# Nanobody design review: an XRE family transcriptional regulator

The target is an XRE family transcriptional regulator from Haliangium ochraceum.

Target sequence, possibly a single domain: MSRELATTIGNAVRDGRKAFGLTQEQAAERLDICVDYYGRVERGIAIPSVSMLRRLAVAFGLDGNVLLGLSDADLDTSA

Starting nanobody, numbered sequentially rather than by an antibody scheme: QVQLQESGGGLVQAGGSLRLSCAASGNTYKISVIGWYRQAPGKEREFVAAIFWDGGTNYADSVKGRFTISRDNAKNTVYLQMNSLKPEDTAVYYCASGAGRYWGQGTQVTVSS

The two are predicted to dock like this:
């Protein structure tokens, strides 16, 4: 469970970085974290805290559902 | 959920300028980073420029020094000022967010020699 989630988060973060032409060093600098930790997040080795996950989403404009591995098949229950 | 609409494209002589606009709507964090991309006929889509939440920017080497990306947060609009245009800049220009998940329809820029 945590490994699958960590991989999902890592892949989404990596895609976000690459979409905007950043190296890992540049992304880590923008987030004010060390590049080694950033790289572990991308590789699915480290799971960011909730606070860090929010910062990653803002930094790359990522959909929170994508980061958490929640599919569009999780239908809106309000309607 | 996120909608992006480009405008400002057109035909311009080499050496000229154009300013593209990307009007964005959606959740603030989903449009916190906006990038411009372009695709010329028969070529792969390529990164042009990005602007981040903190106002930082990144540019492809091919446009650095000629293009400037900026944002008006009050209007939720991102601009790409394109100066010293070359025929090689001819392409459909797209704005995108969500690490390429959300794309506009594109605007044509044609630079004649």
């Amino acid at each position: 469970m945590s490994r699958e989630l960590a991989t999902t988060i890592g892949n989404a973060v990596r895609d976000g970085r690459k979409a905007f032409g950043l190296t890992q060093e540049q992304a880590a600098e923008r987030l004010d974290i060390c590049v080694d930790y950033y790289g572990r997040v991308e590789r699915g080795i480290a799971i960011p805290s909730v606070s860090m996950l929010r910062r990653l989403a803002v930094a790359f404009g990522l959909d929170g559902n994508v980061l958490l591995g929640l599919s569009d098949a999780d239908l809106d229950t309000s309607a | 959920q996120v909608q992006l609409q480009e405008s400002g494209g057109g035909l311009v002589q080499a050496g000229g300028s154009l300013r593209l606009s990307c009007a964005a709507s959606g959740n603030t964090y989903k449009i916190s980073v906006i990038g411009w991309y372009r695709q010329a006929p028969g070529k792969e889509r390529e990164f042009v420029a990005a602007i981040f939440w903190d106002g930082g920017t990144n540019y492809a080497d091919s446009v650095k020094g000629r293009f400037t990306i900026s944002r008006d947060n009050a209007k939720n609009t991102v601009y790409l000022q394109m100066n010293s245009l070359k025929p090689e800049d001819t392409a459909v220009y797209y704005c995108a967010s969500g690490a390429g998940r959300y794309w506009g329809q594109g605007t044509q820029v044609t630079v004649s020699s």

All structures are computed, and every change in binding reflects a prediction about the interface rather than a measurement.

## Round 1: p.Ala50Ile

The mutation p.Ala50Ile enlarges a binder CDR2 residue that rests against target Phe20. When evaluated, it is predicted to hurt binding, so the starting design remains the incumbent. No reliable pose emerges. The branched side chain may be hard to accommodate in this version of the interface.

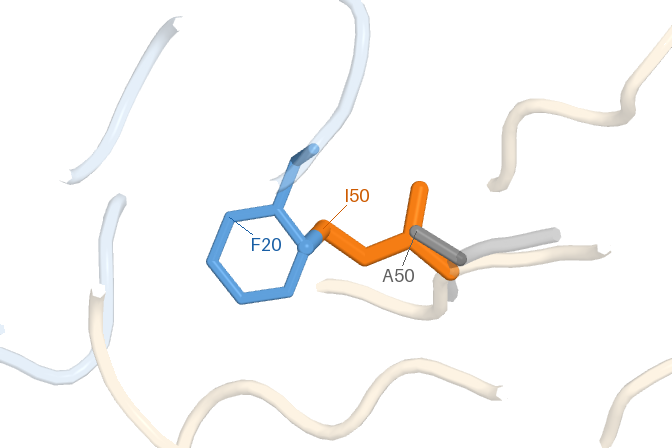
The site of p.Ala50Ile beside target Phe20, with the old side chain gray, the new one orange and the target blue. In every panel, a dashed line is a polar contact in that particular model; a bond that most other predictions lack is treated as absent in the text.

## Round 2: p.Phe52Thr and p.Gly98Arg

Binder Phe52 in CDR2 lies against target Phe20, Leu22 and Arg30, while Gly98 in CDR3 shares a backbone hydrogen bond with target Gly61. Next to the incumbent, the variant with p.Phe52Thr and p.Gly98Arg is predicted to bind worse. It cannot be placed with confidence. Lost aromatic packing or crowding by arginine could each be responsible.

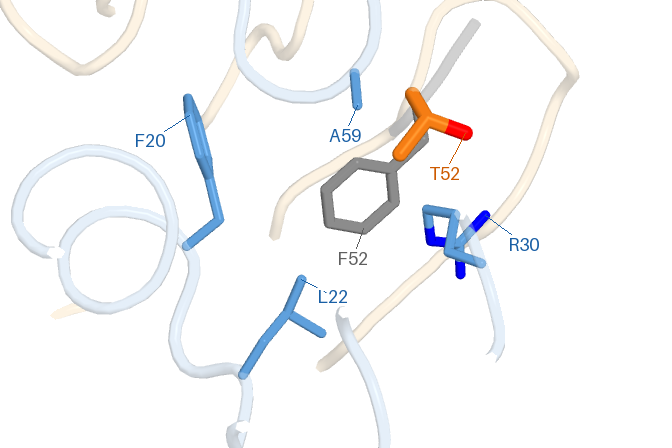
The p.Phe52Thr site, overlaid on the earlier pose, with target Phe20, Leu22, Arg30 and Ala59.

## Round 3: p.Val33Tyr and p.Arg101Met

In CDR1, p.Val33Tyr replaces a valine touching target Phe20 and Phe60; in CDR3, p.Arg101Met replaces an arginine touching target Val66. This variant is expected to bind less tightly than the incumbent. Its pose is uncertain. Tyrosine may be too large beside the two target rings, though its effect is not isolated.

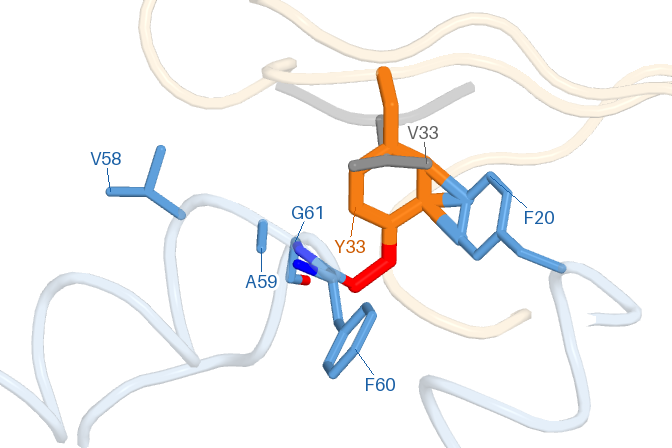
The p.Val33Tyr site with target Phe20 and Val58 through Gly61.

## Round 4: p.Lys30Gln

The mutation p.Lys30Gln removes the charge from a CDR1 residue that forms a salt bridge with target Asp63. The prediction is that binding stays about the same, and the incumbent is kept. Glutamine only grazes target Gly61 and Asp63, suggesting that the salt bridge contributes little, as is common for ion pairs exposed to water.

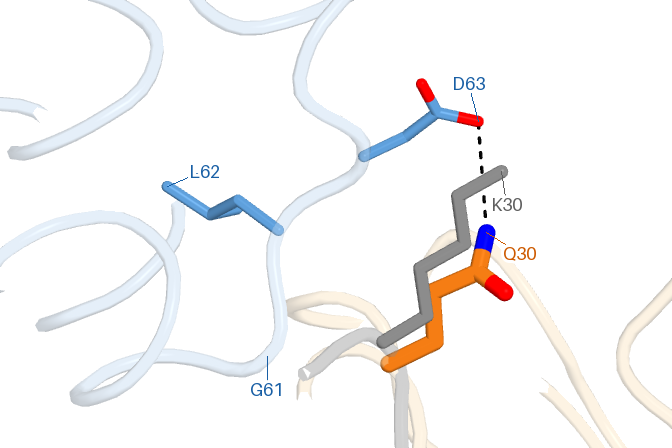
The p.Lys30Gln site with target Gly61, Leu62 and Asp63.

## Round 5: p.Lys30Ile, p.Asn58Phe and p.Ala99Tyr

Binder Lys30 pairs with target Asp63, and Ala99 in CDR3 meets target Gly16. Asn58 in CDR2 hydrogen-bonds to the backbone of target Phe20 and Gly21 and touches Leu22. With p.Lys30Ile, p.Asn58Phe and p.Ala99Tyr, predicted affinity comes out behind the incumbent's. There is no dependable pose. Phenylalanine cannot make the amide's hydrogen bonds, and tyrosine may crowd the target helix; either could matter.

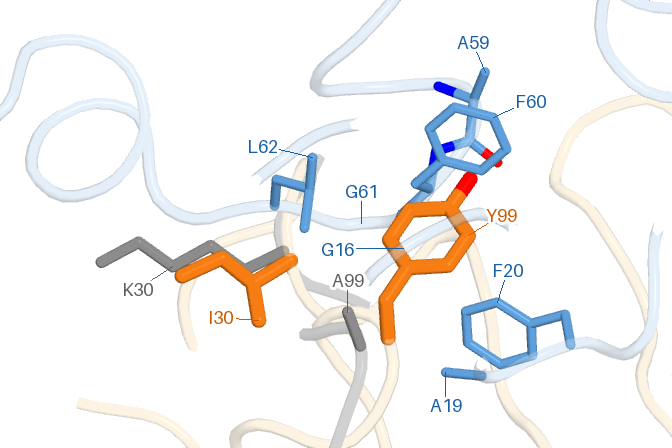
The p.Ala99Tyr and p.Lys30Ile sites, overlaid on the earlier pose, with target residues including Gly16, Phe20 and Leu62.

## Round 6: p.Phe52Ile, p.Gly56Glu and p.Ala99Leu

Here p.Phe52Ile removes the ring lying on target Phe20, Leu22 and Arg30, p.Gly56Glu alters a CDR2 glycine that skims target Arg30, and p.Ala99Leu adds bulk opposite target Gly16. Evaluated together, they hurt predicted binding. The contacts are unresolved, but poorer packing at binder position 52 and crowding at 99 are plausible causes.

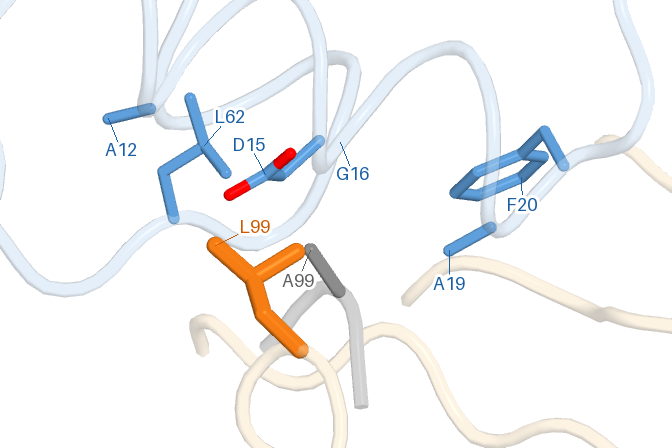
The p.Ala99Leu site with target residues including Asp15, Gly16, Ala19 and Phe20.

## Round 7: p.Lys30Leu and p.Trp53Arg

The mutation p.Lys30Leu replaces the salt-bridge partner of target Asp63, and p.Trp53Arg replaces a CDR2 ring resting on target Val58. Next to the incumbent, this variant is predicted to bind far better, and both mutations are carried forward.

Binder Leu30 only brushes target Gly61, Leu62 and Asp63, and binder Arg53 scarcely reaches target Val58. Elsewhere, binder Tyr29 gains packing against target Ala57 and Gly61 and a hydrogen bond to the Ala57 backbone, while binder Ser32 loses its bond to the backbone of target Val58. The benefit may come from CDR1 settling differently, but neither mutation can be credited alone.

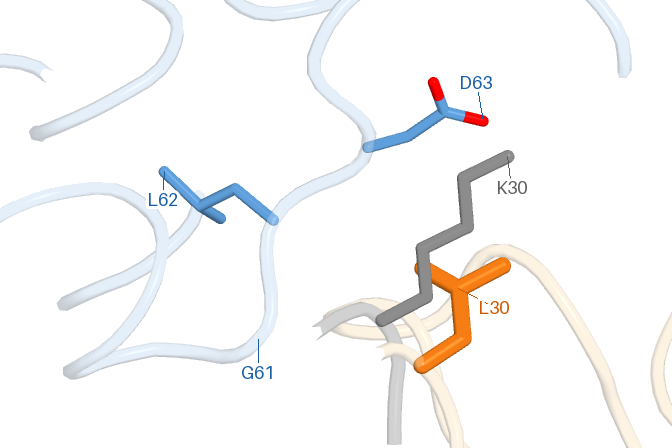
The p.Lys30Leu site with target Gly61, Leu62 and Asp63.

## Round 8: p.Ala50Ile

The mutation p.Ala50Ile returns on the new incumbent, where the alanine still contacts target Phe20. The variant is modelled as binding more tightly and becomes the incumbent. Isoleucine keeps that contact, binder Phe52 gains target Phe60, and binder Arg53 settles against target Val58. Given round 1, the mutations at binder positions 30 and 53 seem to let the interface use a larger hydrophobic side chain here.

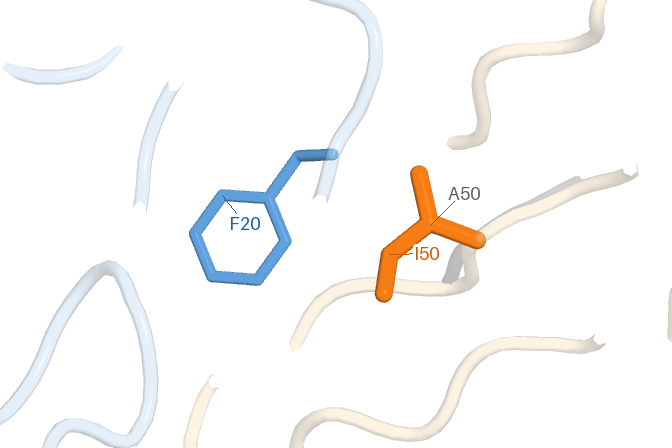
The p.Ala50Ile site with target Phe20.

## Round 9: p.Tyr29Gln

Binder Tyr29 now lies across target Ala57, Val58, Gly61 and Leu62 and hydrogen-bonds to the Leu62 backbone. The predicted affinity of the p.Tyr29Gln variant comes out far behind the incumbent's. No trustworthy pose is found. In this sequence context, the ring's broad packing appears to be something glutamine cannot replace.

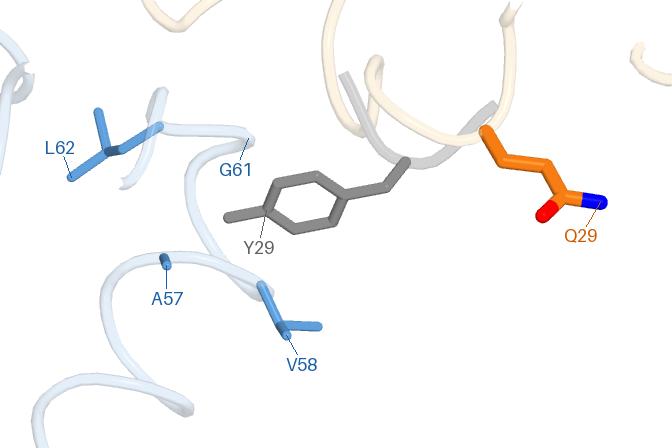
The p.Tyr29Gln site, overlaid on the earlier pose, with target Ala57, Val58, Gly61 and Leu62.

## Round 10: p.Gly98Asn

In CDR3, p.Gly98Asn adds a side chain where glycine lightly touches target Gly61. On evaluation, it greatly hurts predicted binding. Asparagine packs against Gly61, but contacts vanish between binder Tyr29, Leu30 and Val33 and target Val58, Asp63 and Gly61, respectively. The added side chain may wedge CDR1 away from the target.

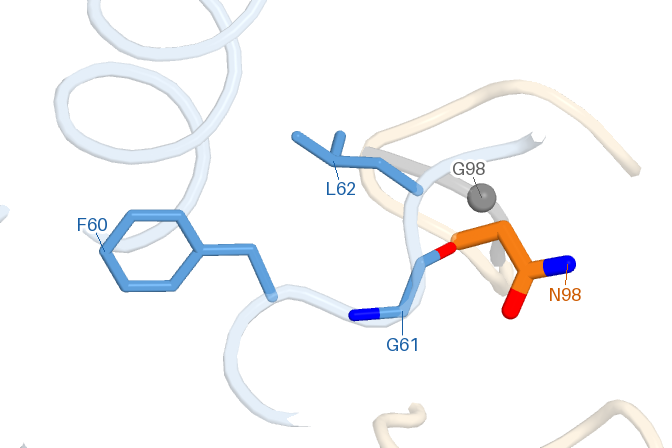
The p.Gly98Asn site with target Phe60, Gly61 and Leu62.

## Round 11: p.Gly98Pro and p.Tyr102His

The mutation p.Gly98Pro stiffens CDR3 beside target Gly61, while p.Tyr102His replaces a tyrosine in that loop that hydrogen-bonds to target Asp63. Next to the incumbent, the variant is predicted to bind far worse. Its placement is unclear. Every replacement of binder Gly98 accompanies a loss, suggesting a need for glycine's size or flexibility, although histidine may contribute here.

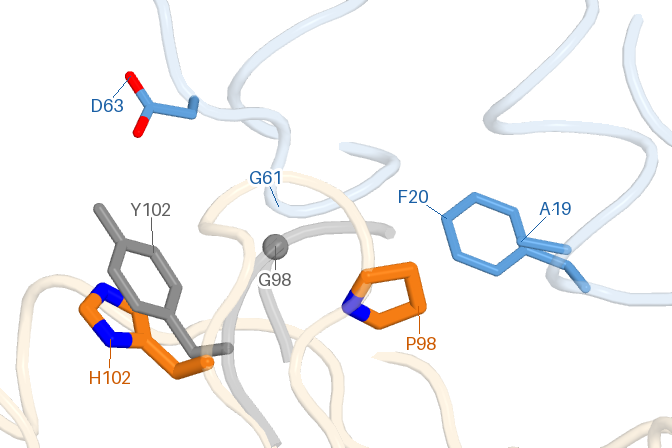
The p.Gly98Pro and p.Tyr102His sites, overlaid on the earlier pose, with target Ala19, Phe20, Gly61 and Asp63.

## Round 12: p.Tyr29Gln, p.Ala99Gly and p.Arg101Ile

This round combines p.Tyr29Gln, at the ring covering target Ala57, Val58, Gly61 and Leu62, with p.Ala99Gly and p.Arg101Ile. Binder Ala99 now touches target Phe20, and binder Arg101 contacts target Val66 and forms a salt bridge with Asp63. The variant is expected to bind far less tightly than the incumbent.

The nanobody adopts a different pose. Its Gln29 has no stable partner, its Gly99 makes a backbone hydrogen bond with target Arg30, and its Ile101 meets target Asp32. Losing the arginine may remove an anchor for the earlier orientation.

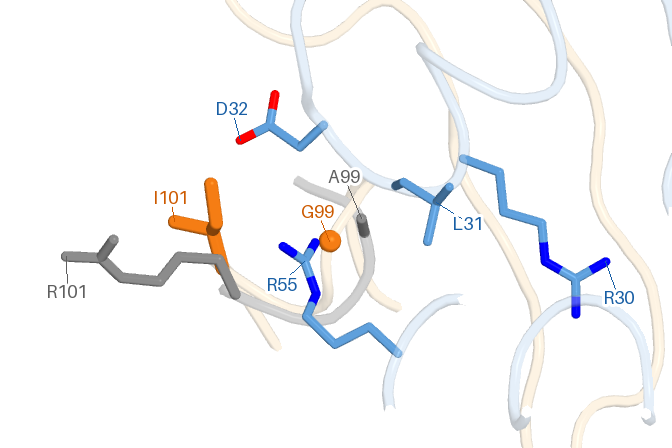
The p.Ala99Gly and p.Arg101Ile sites, with the old binder overlaid on the new pose, beside target Arg30, Leu31, Asp32 and Arg55.

## Round 13: p.Val33Asn, p.Phe52Asp and p.Ala99Leu

Binder Val33, Phe52 and Ala99 all touch target Phe20, and the first two also reach target Phe60. The expectation is that p.Val33Asn, p.Phe52Asp and p.Ala99Leu together weaken binding greatly. No convincing pose results. Burying polar groups against this hydrophobic patch is probably costly, and leucine may add crowding.

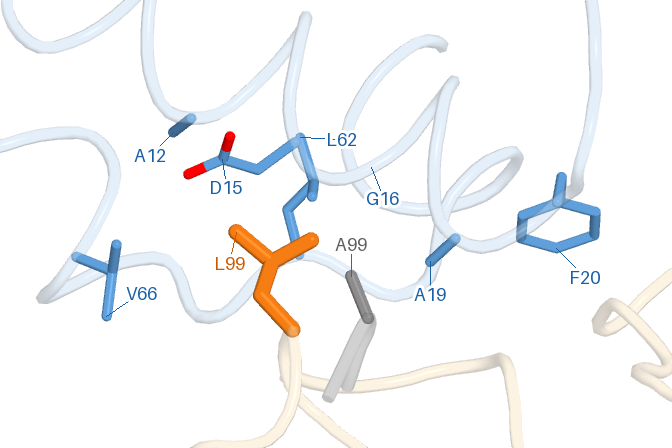
The p.Ala99Leu site with target residues including Gly16, Ala19, Phe20 and Leu62.

## Round 14: p.Thr28Ser, p.Tyr29Gln and p.Ala99Gly

In CDR1, p.Thr28Ser changes a residue with no lasting target contact. It joins p.Tyr29Gln, at the ring spanning target Ala57, Val58, Gly61 and Leu62, and p.Ala99Gly, opposite target Phe20. Predicted affinity comes out ahead of the incumbent's, and all three are carried forward.

Binder Gln29 hydrogen-bonds to the backbone of target Ala57 and Leu62 and rests on Gly61. Binder Gly99 lightly skirts the target around Gly16, Phe20 and Gly61, while binder Ser28 still has no steady partner. Binder Phe52 loses target Phe60, and binder Tyr102 loses its bond to target Asp63.

Glycine may allow an approach that suits glutamine's hydrogen bonds, which would account for the contrast with round 9. Round 12 shows that this pair does not guarantee a gain: keeping binder Arg101, adding Ser28, or both must also matter.

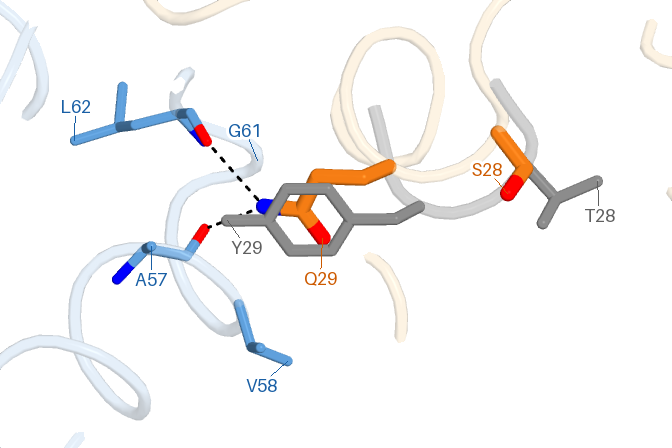
The p.Tyr29Gln and p.Thr28Ser sites with target Ala57, Val58, Gly61 and Leu62.

## Round 15: p.Asn58Ser

The mutation p.Asn58Ser shortens the CDR2 side chain that bonds to the backbone of target Phe20 and Gly21 and leans on Leu22. When evaluated, it sharply hurts predicted binding. Serine makes only glancing contact with those residues, so it is probably too short to preserve the hydrogen bonds.

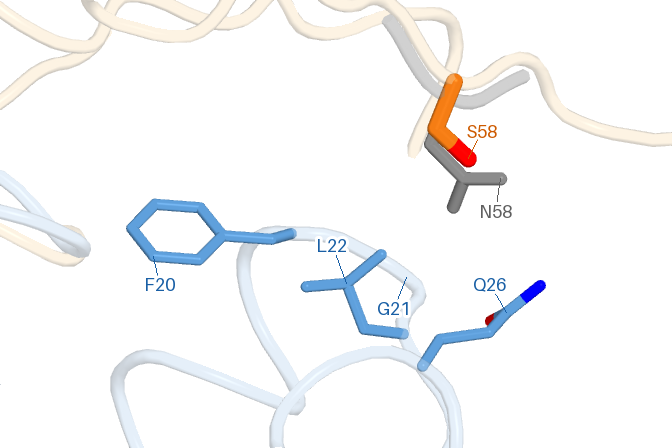
The p.Asn58Ser site with target Phe20, Gly21, Leu22 and Gln26.

## Round 16: p.Leu30Gln, p.Arg53Tyr and p.Gly99Thr

Binder Leu30 contacts target Asp63, binder Arg53 packs against target Val58 and bonds to its backbone, and binder Gly99 sits near target Gly16 and Phe20. Next to the incumbent, the variant with p.Leu30Gln, p.Arg53Tyr and p.Gly99Thr is predicted to bind far worse. Without a reliable pose, the lost arginine bond and crowding by threonine remain only possible explanations.

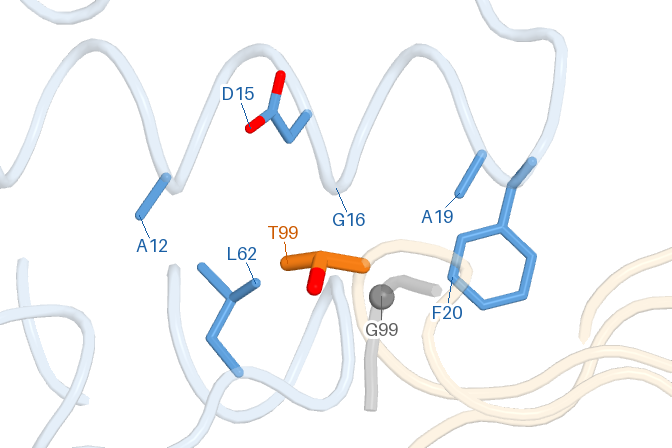
The p.Gly99Thr site with target residues including Asp15, Gly16, Ala19 and Phe20.

## The resulting design and what the target wants

The best design is that of round 14, carrying p.Thr28Ser, p.Tyr29Gln, p.Lys30Leu, p.Ala50Ile, p.Trp53Arg and p.Ala99Gly. It is predicted to bind far better than the start, with moderate confidence in the modelled interface.

Final sequence: QVQLQESGGGLVQAGGSLRLSCAASGNSQLISVIGWYRQAPGKEREFVAIIFRDGGTNYADSVKGRFTISRDNAKNTVYLQMNSLKPEDTAVYYCASGGGRYWGQGTQVTVSS

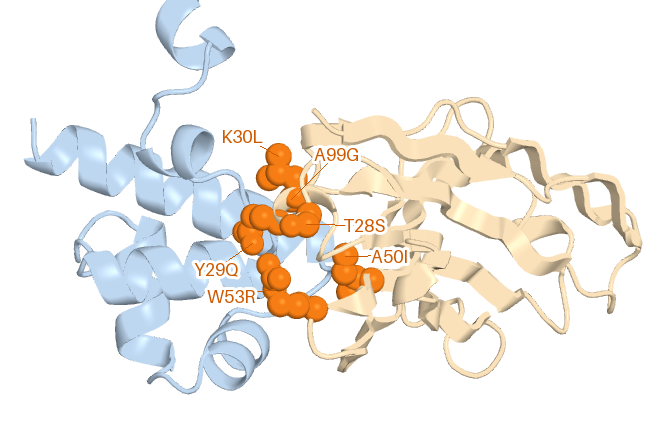
The final complex, with the target pale blue, the binder pale orange and side chains that differ from the start as orange spheres.

The predictions favor hydrophobic cover for target Phe20, supplied by binder Val33, Phe47, Ile50 and Phe52. Around it, they favor side chains that reach the target backbone. Binder Asn58 is the best supported, joined by Gln29 and Arg53. Binder Tyr37 also bonds to the backbone of target Ala19, and binder Asp54 pairs with target Arg30, but these two, like Phe47, are untested.

In the binder's CDR3, the predictions favor glycine at 98, very little bulk at 99 and arginine at 101 against target Val66, though the last two preferences rest on combined mutations. Position 30 needs no salt bridge, and leucine there does well alongside Arg53.

The predictions argue against shortening binder Asn58, enlarging 98 or 99 and, less certainly, making 33 or 52 polar. They also caution against transferring a mutation without its context, since binder Ile50 and Gln29 each lose in one background and belong to an improvement in another.